Mutating a nanobody against the thioesterase THEM4

The target was acyl-coenzyme A thioesterase THEM4 from Desulfuromonadaceae.

Target sequence: MTNEGLTGVEADGQCFVCGRLNERGLQAVFQVDRDRQQSSCRIALPDGFQGWSDMVHGGILSTLLDEACIYACRSVGEQFVTAELTVKFRKPVHIGDEMEIVGDLLEQRKRLFKARAQIMVGGVVHAEATAKVFALDEKG

Starting nanobody, numbered sequentially along the chain: EVQLVESGGGLVQTGDSLRLSCAASGSIPRNPSIAWFRQAPGKQRELVARVFRDGSLYYADFAKVRFTISRDTAKQTVYLQMSSLRPEDTAVYYCAVKQEWEWYWGQGTQVTVSS

Predicted structure:
Amino acid sequence: MTNEGLTGVEADGQCFVCGRLNERGLQAVFQVDRDRQQSSCRIALPDGFQGWSDMVHGGILSTLLDEACIYACRSVGEQFVTAELTVKFRKPVHIGDEMEIVGDLLEQRKRLFKARAQIMVGGVVHAEATAKVFALDEKG
Amino acid sequence: EVQLVESGGGLVQTGDSLRLSCAASGSIPRNPSIAWFRQAPGKQRELVARVFRDGSLYYADFAKVRFTISRDTAKQTVYLQMSSLRPEDTAVYYCAVKQEWEWYWGQGTQVTVSS
Repeated sequence: MTNEGLTGVEADGQCFVCGRLNERGLQAVFQVDRDRQQSSCRIALPDGFQGWSDMVHGGILSTLLDEACIYACRSVGEQFVTAELTVKFRKPVHIGDEMEIVGDLLEQRKRLFKARAQIMVGGVVHAEATAKVFALDEKG
Repeated sequence: EVQLVESGGGLVQTGDSLRLSCAASGSIPRNPSIAWFRQAPGKQRELVARVFRDGSLYYADFAKVRFTISRDTAKQTVYLQMSSLRPEDTAVYYCAVKQEWEWYWGQGTQVTVSS
């Protein structure tokens, strides 16, 4: 990605995770708490998102964790891109499980941000991530 | 158990400066993220400024020009220097520390700015 490719991005409603217009996506709804600098989402996934039988694919969980990190950063800015995502899978998430997903802003140094996220089922952490995120706007 | 004690509040005139202090003690991690929040009467509590664990800083838009947050890591003390105070800055100012996924609050110190 070049600086000119990073000077701006455009939302078209087709994000796989939160896009309202993407019928093939998760259509997750994230809340942003600007004062706590956190993001949250509750979602359960139907059949079709499994890796192994009855288990949500780890890649799908990774998209939710990535999105939670991005939305946590949106507590302080508008446009962000993920540069690095590190995911740890602790316990399986099953199709139909009610996931509580939380993102948290950890660091803000000019255009470089660090965030973390976790997915909980029944109050127990099943997956978690840390991310390095770049701000594309200069308002930071 | 973490303990936060705010000090430095009081009654001041429009245009004055005031320095708030937050002393942190107890079972706290090294270099925790600490922030100042404020709550005006009848309003929701709002974030004013934050010092992240790595020392980086965040300021709310209303605070960027007039307020400065700083940290003395040796004393585990965080300061909020407020200048050019206005009546709308009247609020209870809370120090808060981030532990895991939650903010933990001090008792607050009242700042009143008369016109």

All structures and outcomes described here were predicted by computation, and none was measured.

1. The first design carried F52N in the nanobody's CDR2. F52 lay against the target strand from L105 to Q108. Predicted affinity fell sharply, and the nanobody could no longer be placed reliably on the target. Asparagine is small and polar, so it probably could not cover the surface that the phenyl ring had buried. The starting sequence remained the working design.

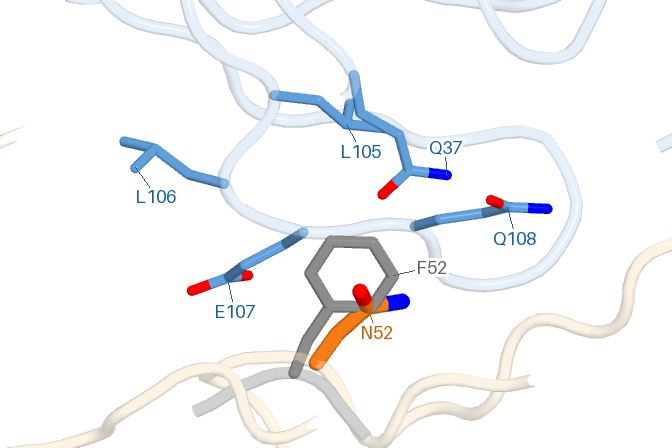
F52N laid onto the earlier pose near target Q37 and L105 to Q108, with the old side chain gray, the new one orange and target residues blue. Each close-up shows one of several predicted models, with close polar atoms joined by dashes; the text goes by what most predictions agree on, which may be fewer bonds.

2. This design combined I34M in CDR1 with E102P in CDR3. I34 had no steady contact with the target, and E102 only grazed target R36. The pair ranked far worse, with an uncertain pose, and was dropped. Proline restricts the backbone and may have displaced its interface neighbors, nanobody W101 and W103, although the two mutations were not separated.

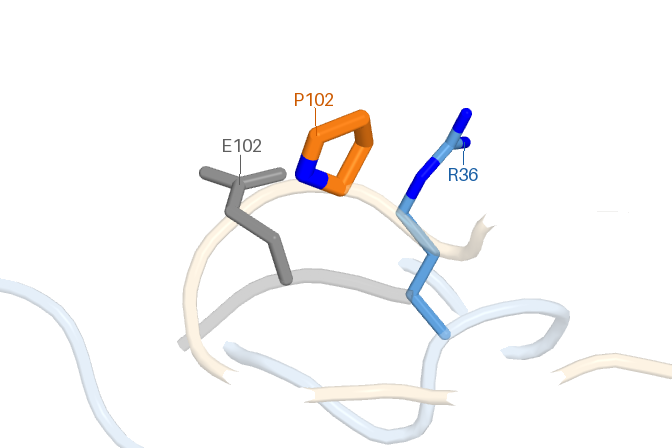
E102P beside target R36.

3. R50T in CDR2 was paired with K98S in CDR3. R50 hydrogen-bonded to target Q37, and K98 formed a salt bridge with target D104. Predicted affinity fell, and no dependable binding geometry emerged. Both mutations shortened a long, positive side chain, so either may have left its partner out of reach.

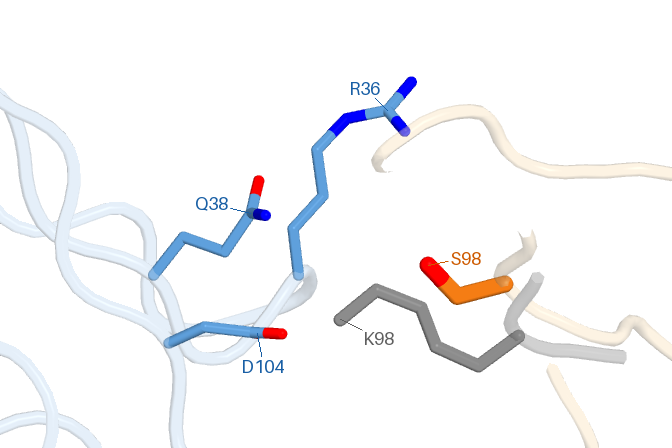
K98S laid onto the earlier pose, with target R36, Q38 and D104.

4. Next came S56I in CDR2. The serine hydrogen-bonded to the backbone of target Q108 and rested against R109. This design ranked far worse, and its position on the target was unresolved. Isoleucine has no hydroxyl and adds branched bulk, which likely suited neither the polarity nor the space next to the target's backbone.

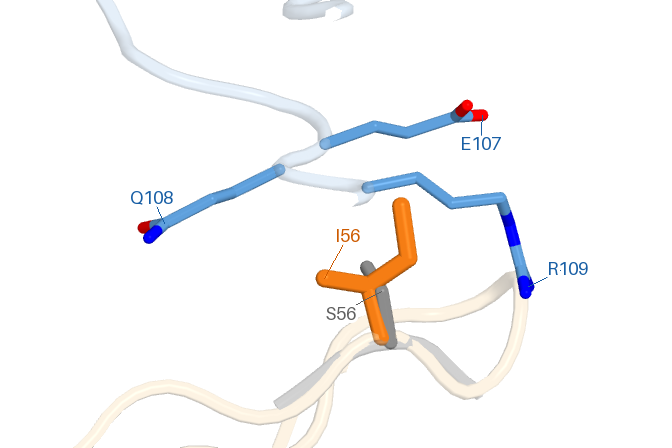
S56I laid onto the earlier pose beside target E107, Q108 and R109.

5. S56L and Y58R were made together in CDR2, replacing the serine bonded to target Q108 and a tyrosine that leaned on V76 in a target helix. A large fall in predicted affinity followed, with no trustworthy pose. Leucine, like isoleucine, cannot make the serine's side-chain hydrogen bond, and arginine offers a valine less nonpolar surface than a ring does. Either could account for the loss.

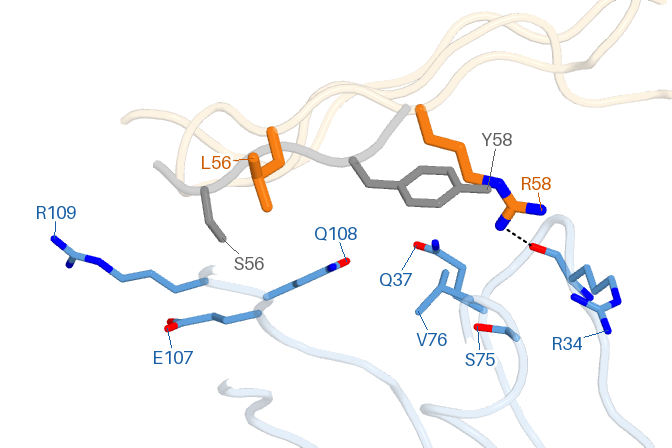
Y58R and S56L with target residues including V76, Q108 and R109.

6. This design joined D54Y to S56N, both in CDR2. D54 made a salt bridge and a backbone hydrogen bond with target R109 while pressing against the like-charged E107, and S56 bonded to Q108. The design ranked worse and did not settle into a clear pose. Both replacements were larger than the originals, so crowding against the target strand was one possible cause.

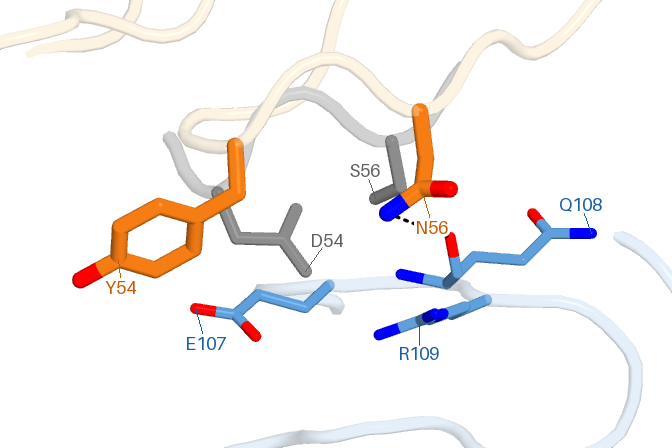
S56N and D54Y near target E107, Q108 and R109.

7. S56P and Y58W again changed the nanobody's contacts with the target's Q108 backbone and V76. Predicted affinity dropped steeply, and the modelled complex was unreliable. Proline lacks the hydroxyl and may have reshaped CDR2. Tryptophan kept an aromatic ring at position 58, but its own effect could not be read from this pair.

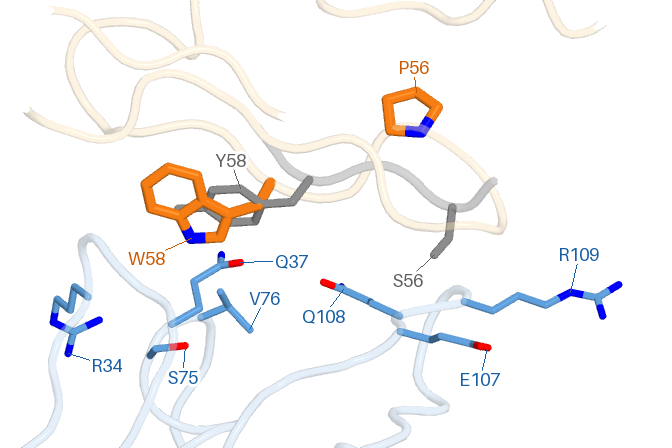
Y58W and S56P with target residues including V76 and E107 to R109.

8. F52L was combined with D54N. F52 covered target L105 to Q108, and D54 sat between the opposite charges of target E107 and R109. The result ranked far worse, with no secure placement. Leucine is hydrophobic, but it may have lacked the broad, flat face needed over this strand. Asparagine also gave up the salt bridge, so the cause remained ambiguous.

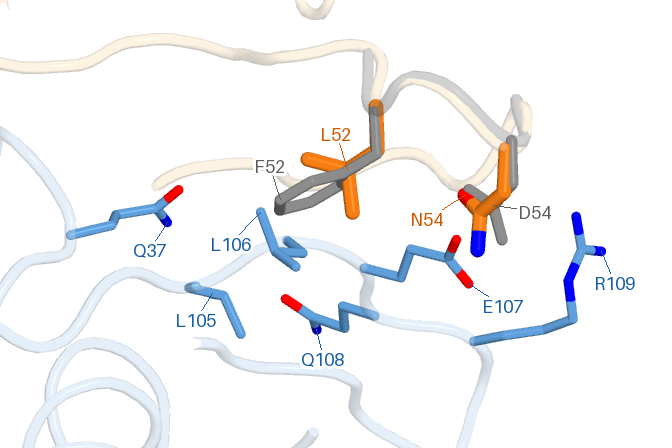
F52L and D54N laid onto the earlier pose, with target Q37 and L105 to R109.

9. D54G removed the side chain that paired with target R109 and lay close to the acidic E107. Predicted affinity rose, and this became the working design. G54 made a backbone hydrogen bond to E107, nanobody S56 gained a hydrogen bond to the same residue, and nanobody Y58 now rested on target Q108. Relief of charge repulsion, perhaps with a closer fit of the loop, apparently outweighed the lost salt bridge. Tyrosine and asparagine had also removed the charge, but they were bulkier and came with other mutations.

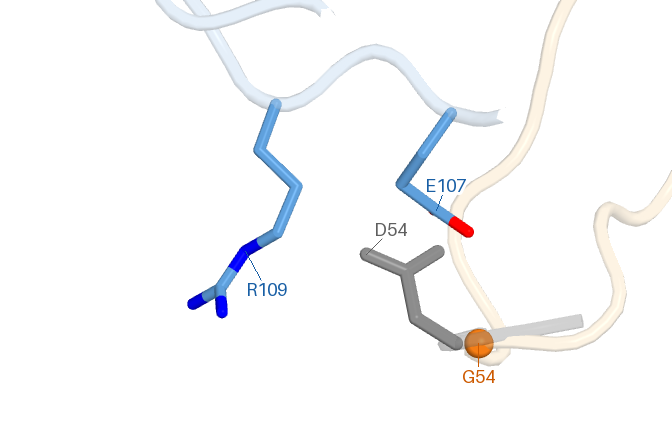
D54G beside target E107 and R109.

10. R50E and S56T were introduced into the D54G background. R50 bonded to target Q37, while S56 bonded to E107 and the backbone of Q108. The design ranked far worse than the working design, and its pose was in doubt. Glutamate put a negative charge near a target surface that already carried D35 and D104. Threonine kept a hydroxyl, but its extra methyl group may have crowded the site. Neither effect was isolated.

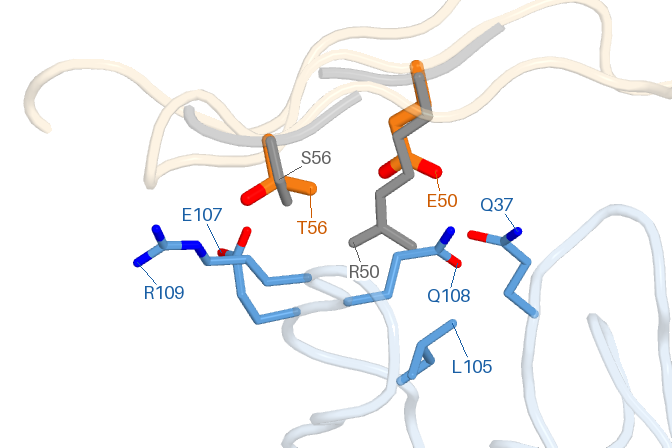
S56T and R50E laid onto the earlier pose, with target Q37, L105 and E107 to R109.

11. This design carried I34M and G54D. I34 had no steady target contact, and G54 bonded through the backbone to target E107. Predicted affinity fell, so the glycine was kept. M34 made no lasting contact either. D54 recovered its salt bridge with R109, but it again sat against E107, and the bond from nanobody S56 to E107 disappeared. This mirrored design 9 and supported the inference that aspartate cost more than it contributed.

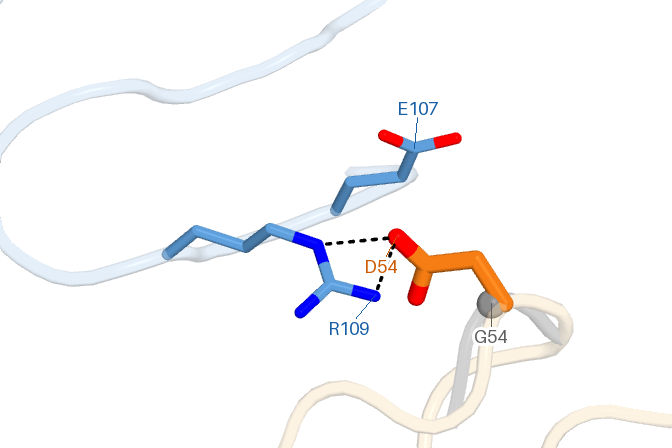
G54D with target E107 and R109.

12. R30S changed a CDR1 residue that had no regular contact with the target. It ranked worse and was not retained. S30 made no steady contact either, so the contacts did not explain the result. An effect on loop shape or overall charge was possible.

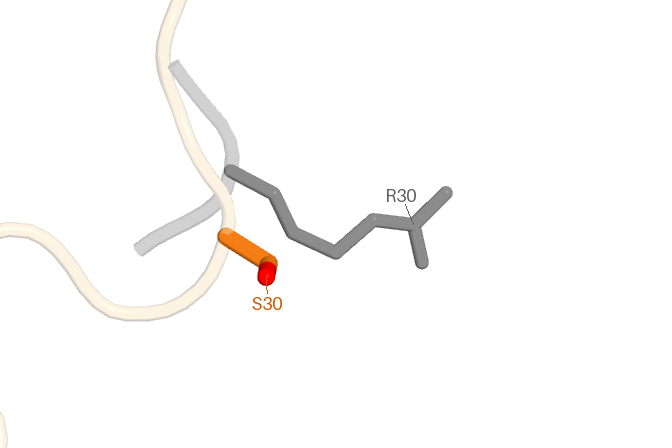
R30S, with no target residue close enough to be drawn.

13. F52H and L57S were tested together in CDR2. F52 lay along target L105 to Q108, whereas L57 only brushed Q108. Predicted affinity fell a long way, and the binding mode became uncertain. Histidine is aromatic but smaller and more polar than phenylalanine. The loss fitted a need for a large nonpolar ring at position 52, though L57S may have contributed.

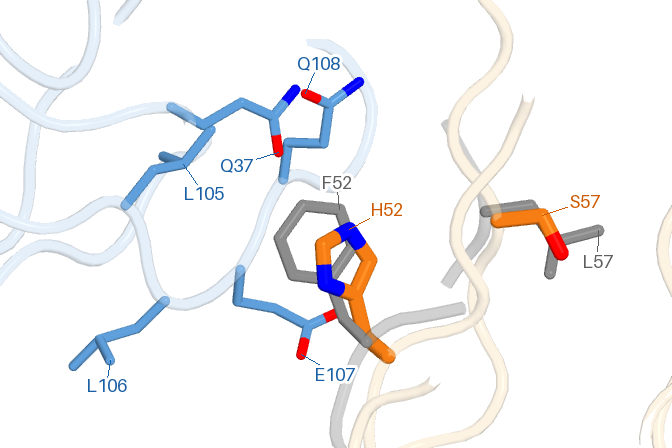
F52H and L57S laid onto the earlier pose near target Q37 and L105 to Q108.

14. K98L replaced the CDR3 lysine that formed a salt bridge with target D104 and lay near the like-charged R116. The design ranked worse. L98 made only glancing contact with target Q38, D104 and R116. Here, unlike at position 54, the salt bridge seemed to be worth the nearby repulsion, and leucine supplied little packing in its place.

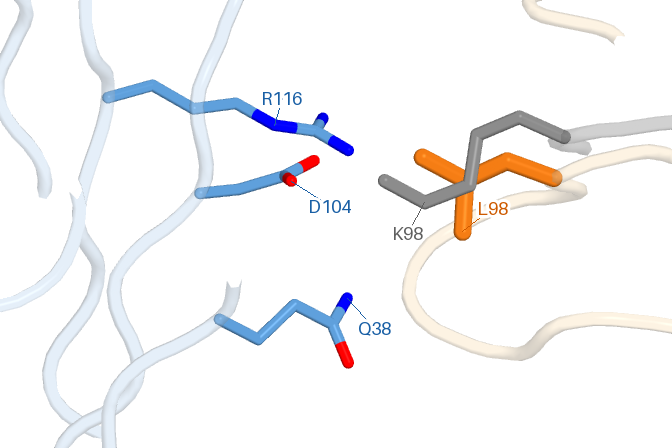
K98L among target Q38, D104 and R116.

15. E102D shortened a CDR3 glutamate that, in the working design, formed a salt bridge with target R36. Predicted affinity was essentially unchanged, and the glutamate stayed. D102 had no steady target contact, which suggested that this bridge added little. Ion pairs exposed to water often contribute only weakly.

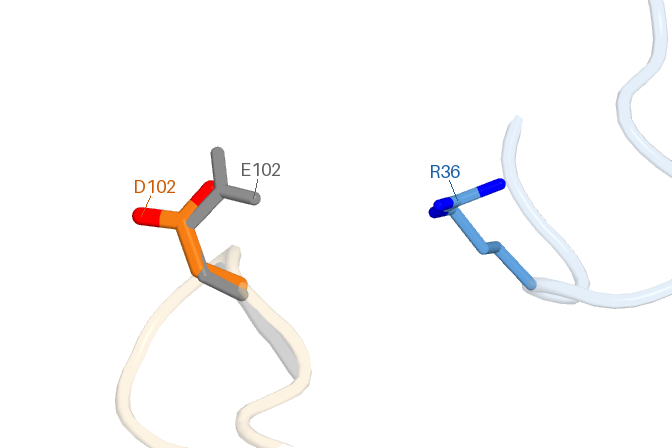
E102D near target R36.

16. E100Y altered a CDR3 residue that made a backbone hydrogen bond with target R116. It ranked far worse, and no convincing pose was found. Tyrosine could in principle keep a backbone bond, so that contact alone did not explain the loss. The ring may have disturbed the loop, or the negative charge may have been useful near the arginine.

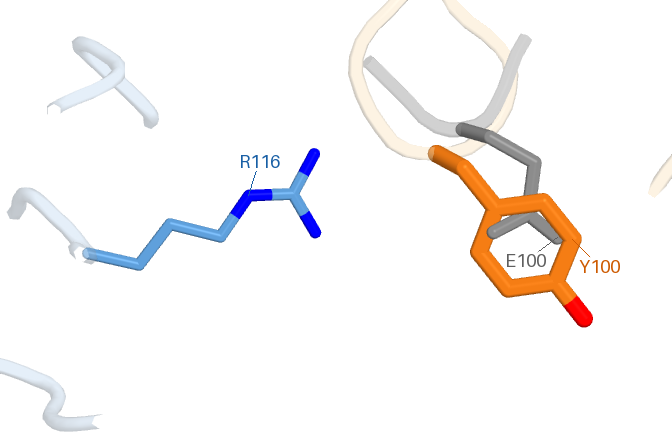
E100Y beside target R116.

17. K98N and W101M were combined in CDR3. K98 paired with target D104. W101 made a backbone hydrogen bond to target Q38 and spread across the strand segments V102 to D104 and R116 to Q118. Predicted affinity fell heavily, leaving the pose undefined. Asparagine removed the positive charge, as leucine had, and methionine probably could not cover the area of an indole ring. How the loss divided between them was unknown.

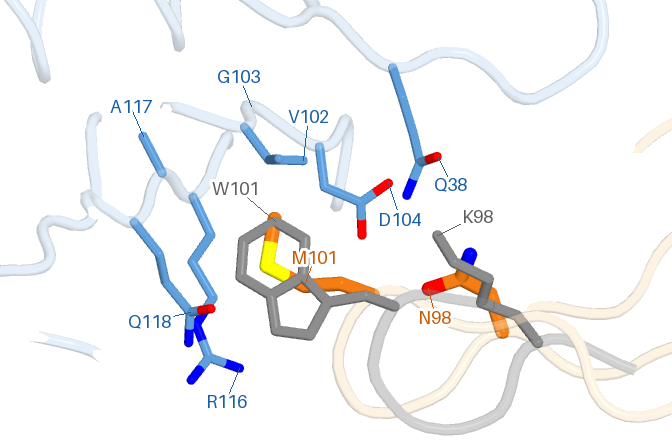
W101M and K98N with target Q38, V102 to D104 and R116 to Q118.

18. I34M was paired with R53T in CDR2. I34 made no steady target contact, and R53 only skimmed target E107. Predicted affinity rose, and the pair entered the working design. M34 still had no steady contact, and T53 touched E107 just as lightly, so these contacts did not account for the gain. An indirect effect on the loops was plausible, but neither mutation was tested alone.

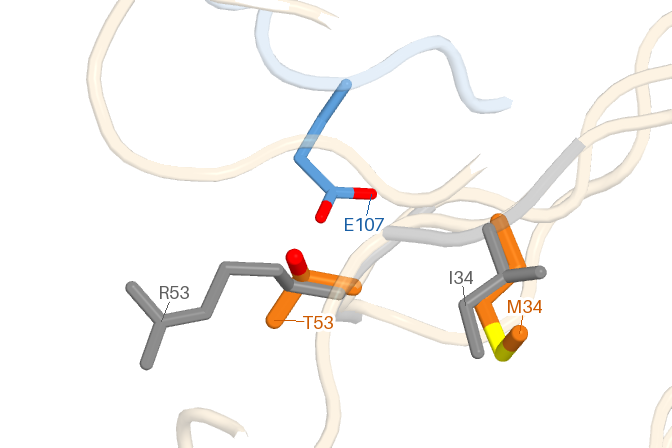
R53T and I34M, with target E107.

Design 18 was the best overall. It carried I34M, R53T and D54G, ranked far better than the starting nanobody, and had a confidently predicted interface.

Final sequence: EVQLVESGGGLVQTGDSLRLSCAASGSIPRNPSMAWFRQAPGKQRELVARVFTGGSLYYADFAKVRFTISRDTAKQTVYLQMSSLRPEDTAVYYCAVKQEWEWYWGQGTQVTVSS

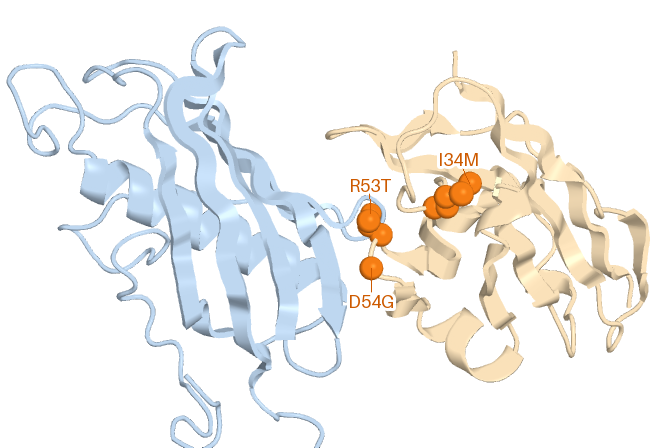
The whole final complex, with the target pale blue, the nanobody pale orange and the side chains that differ from the start shown as orange spheres.

For this target, the predictions favor a binder that lays aromatic side chains across the strands and supports them with polar contacts. In CDR2, that means phenylalanine at 52 over target L105 to Q108, glycine at 54 making backbone hydrogen bonds to E107 and R109, and a small serine at 56 bonding to the Q108 backbone. In CDR3, it means lysine at 98 opposite target D104, glutamate at 100 beside R116, and tryptophan at 101 over V102, D104 and R116 to Q118. The evidence for W101, like that for nanobody R50 at target Q37 and Y58 at target V76, came only from paired mutations. Nanobody F37, L47 and W103 completed the modelled interface around target D35 to Q37 but were never varied.

The predictions also favor M34 and T53 as a pair and keeping R30, for reasons the contacts do not reveal, while position 102 tolerates either acidic residue. They weigh against a smaller or more polar side chain at 52, an aspartate at 54 next to target E107, added bulk at 56, loss of the positive charge at 98, and tyrosine at 100.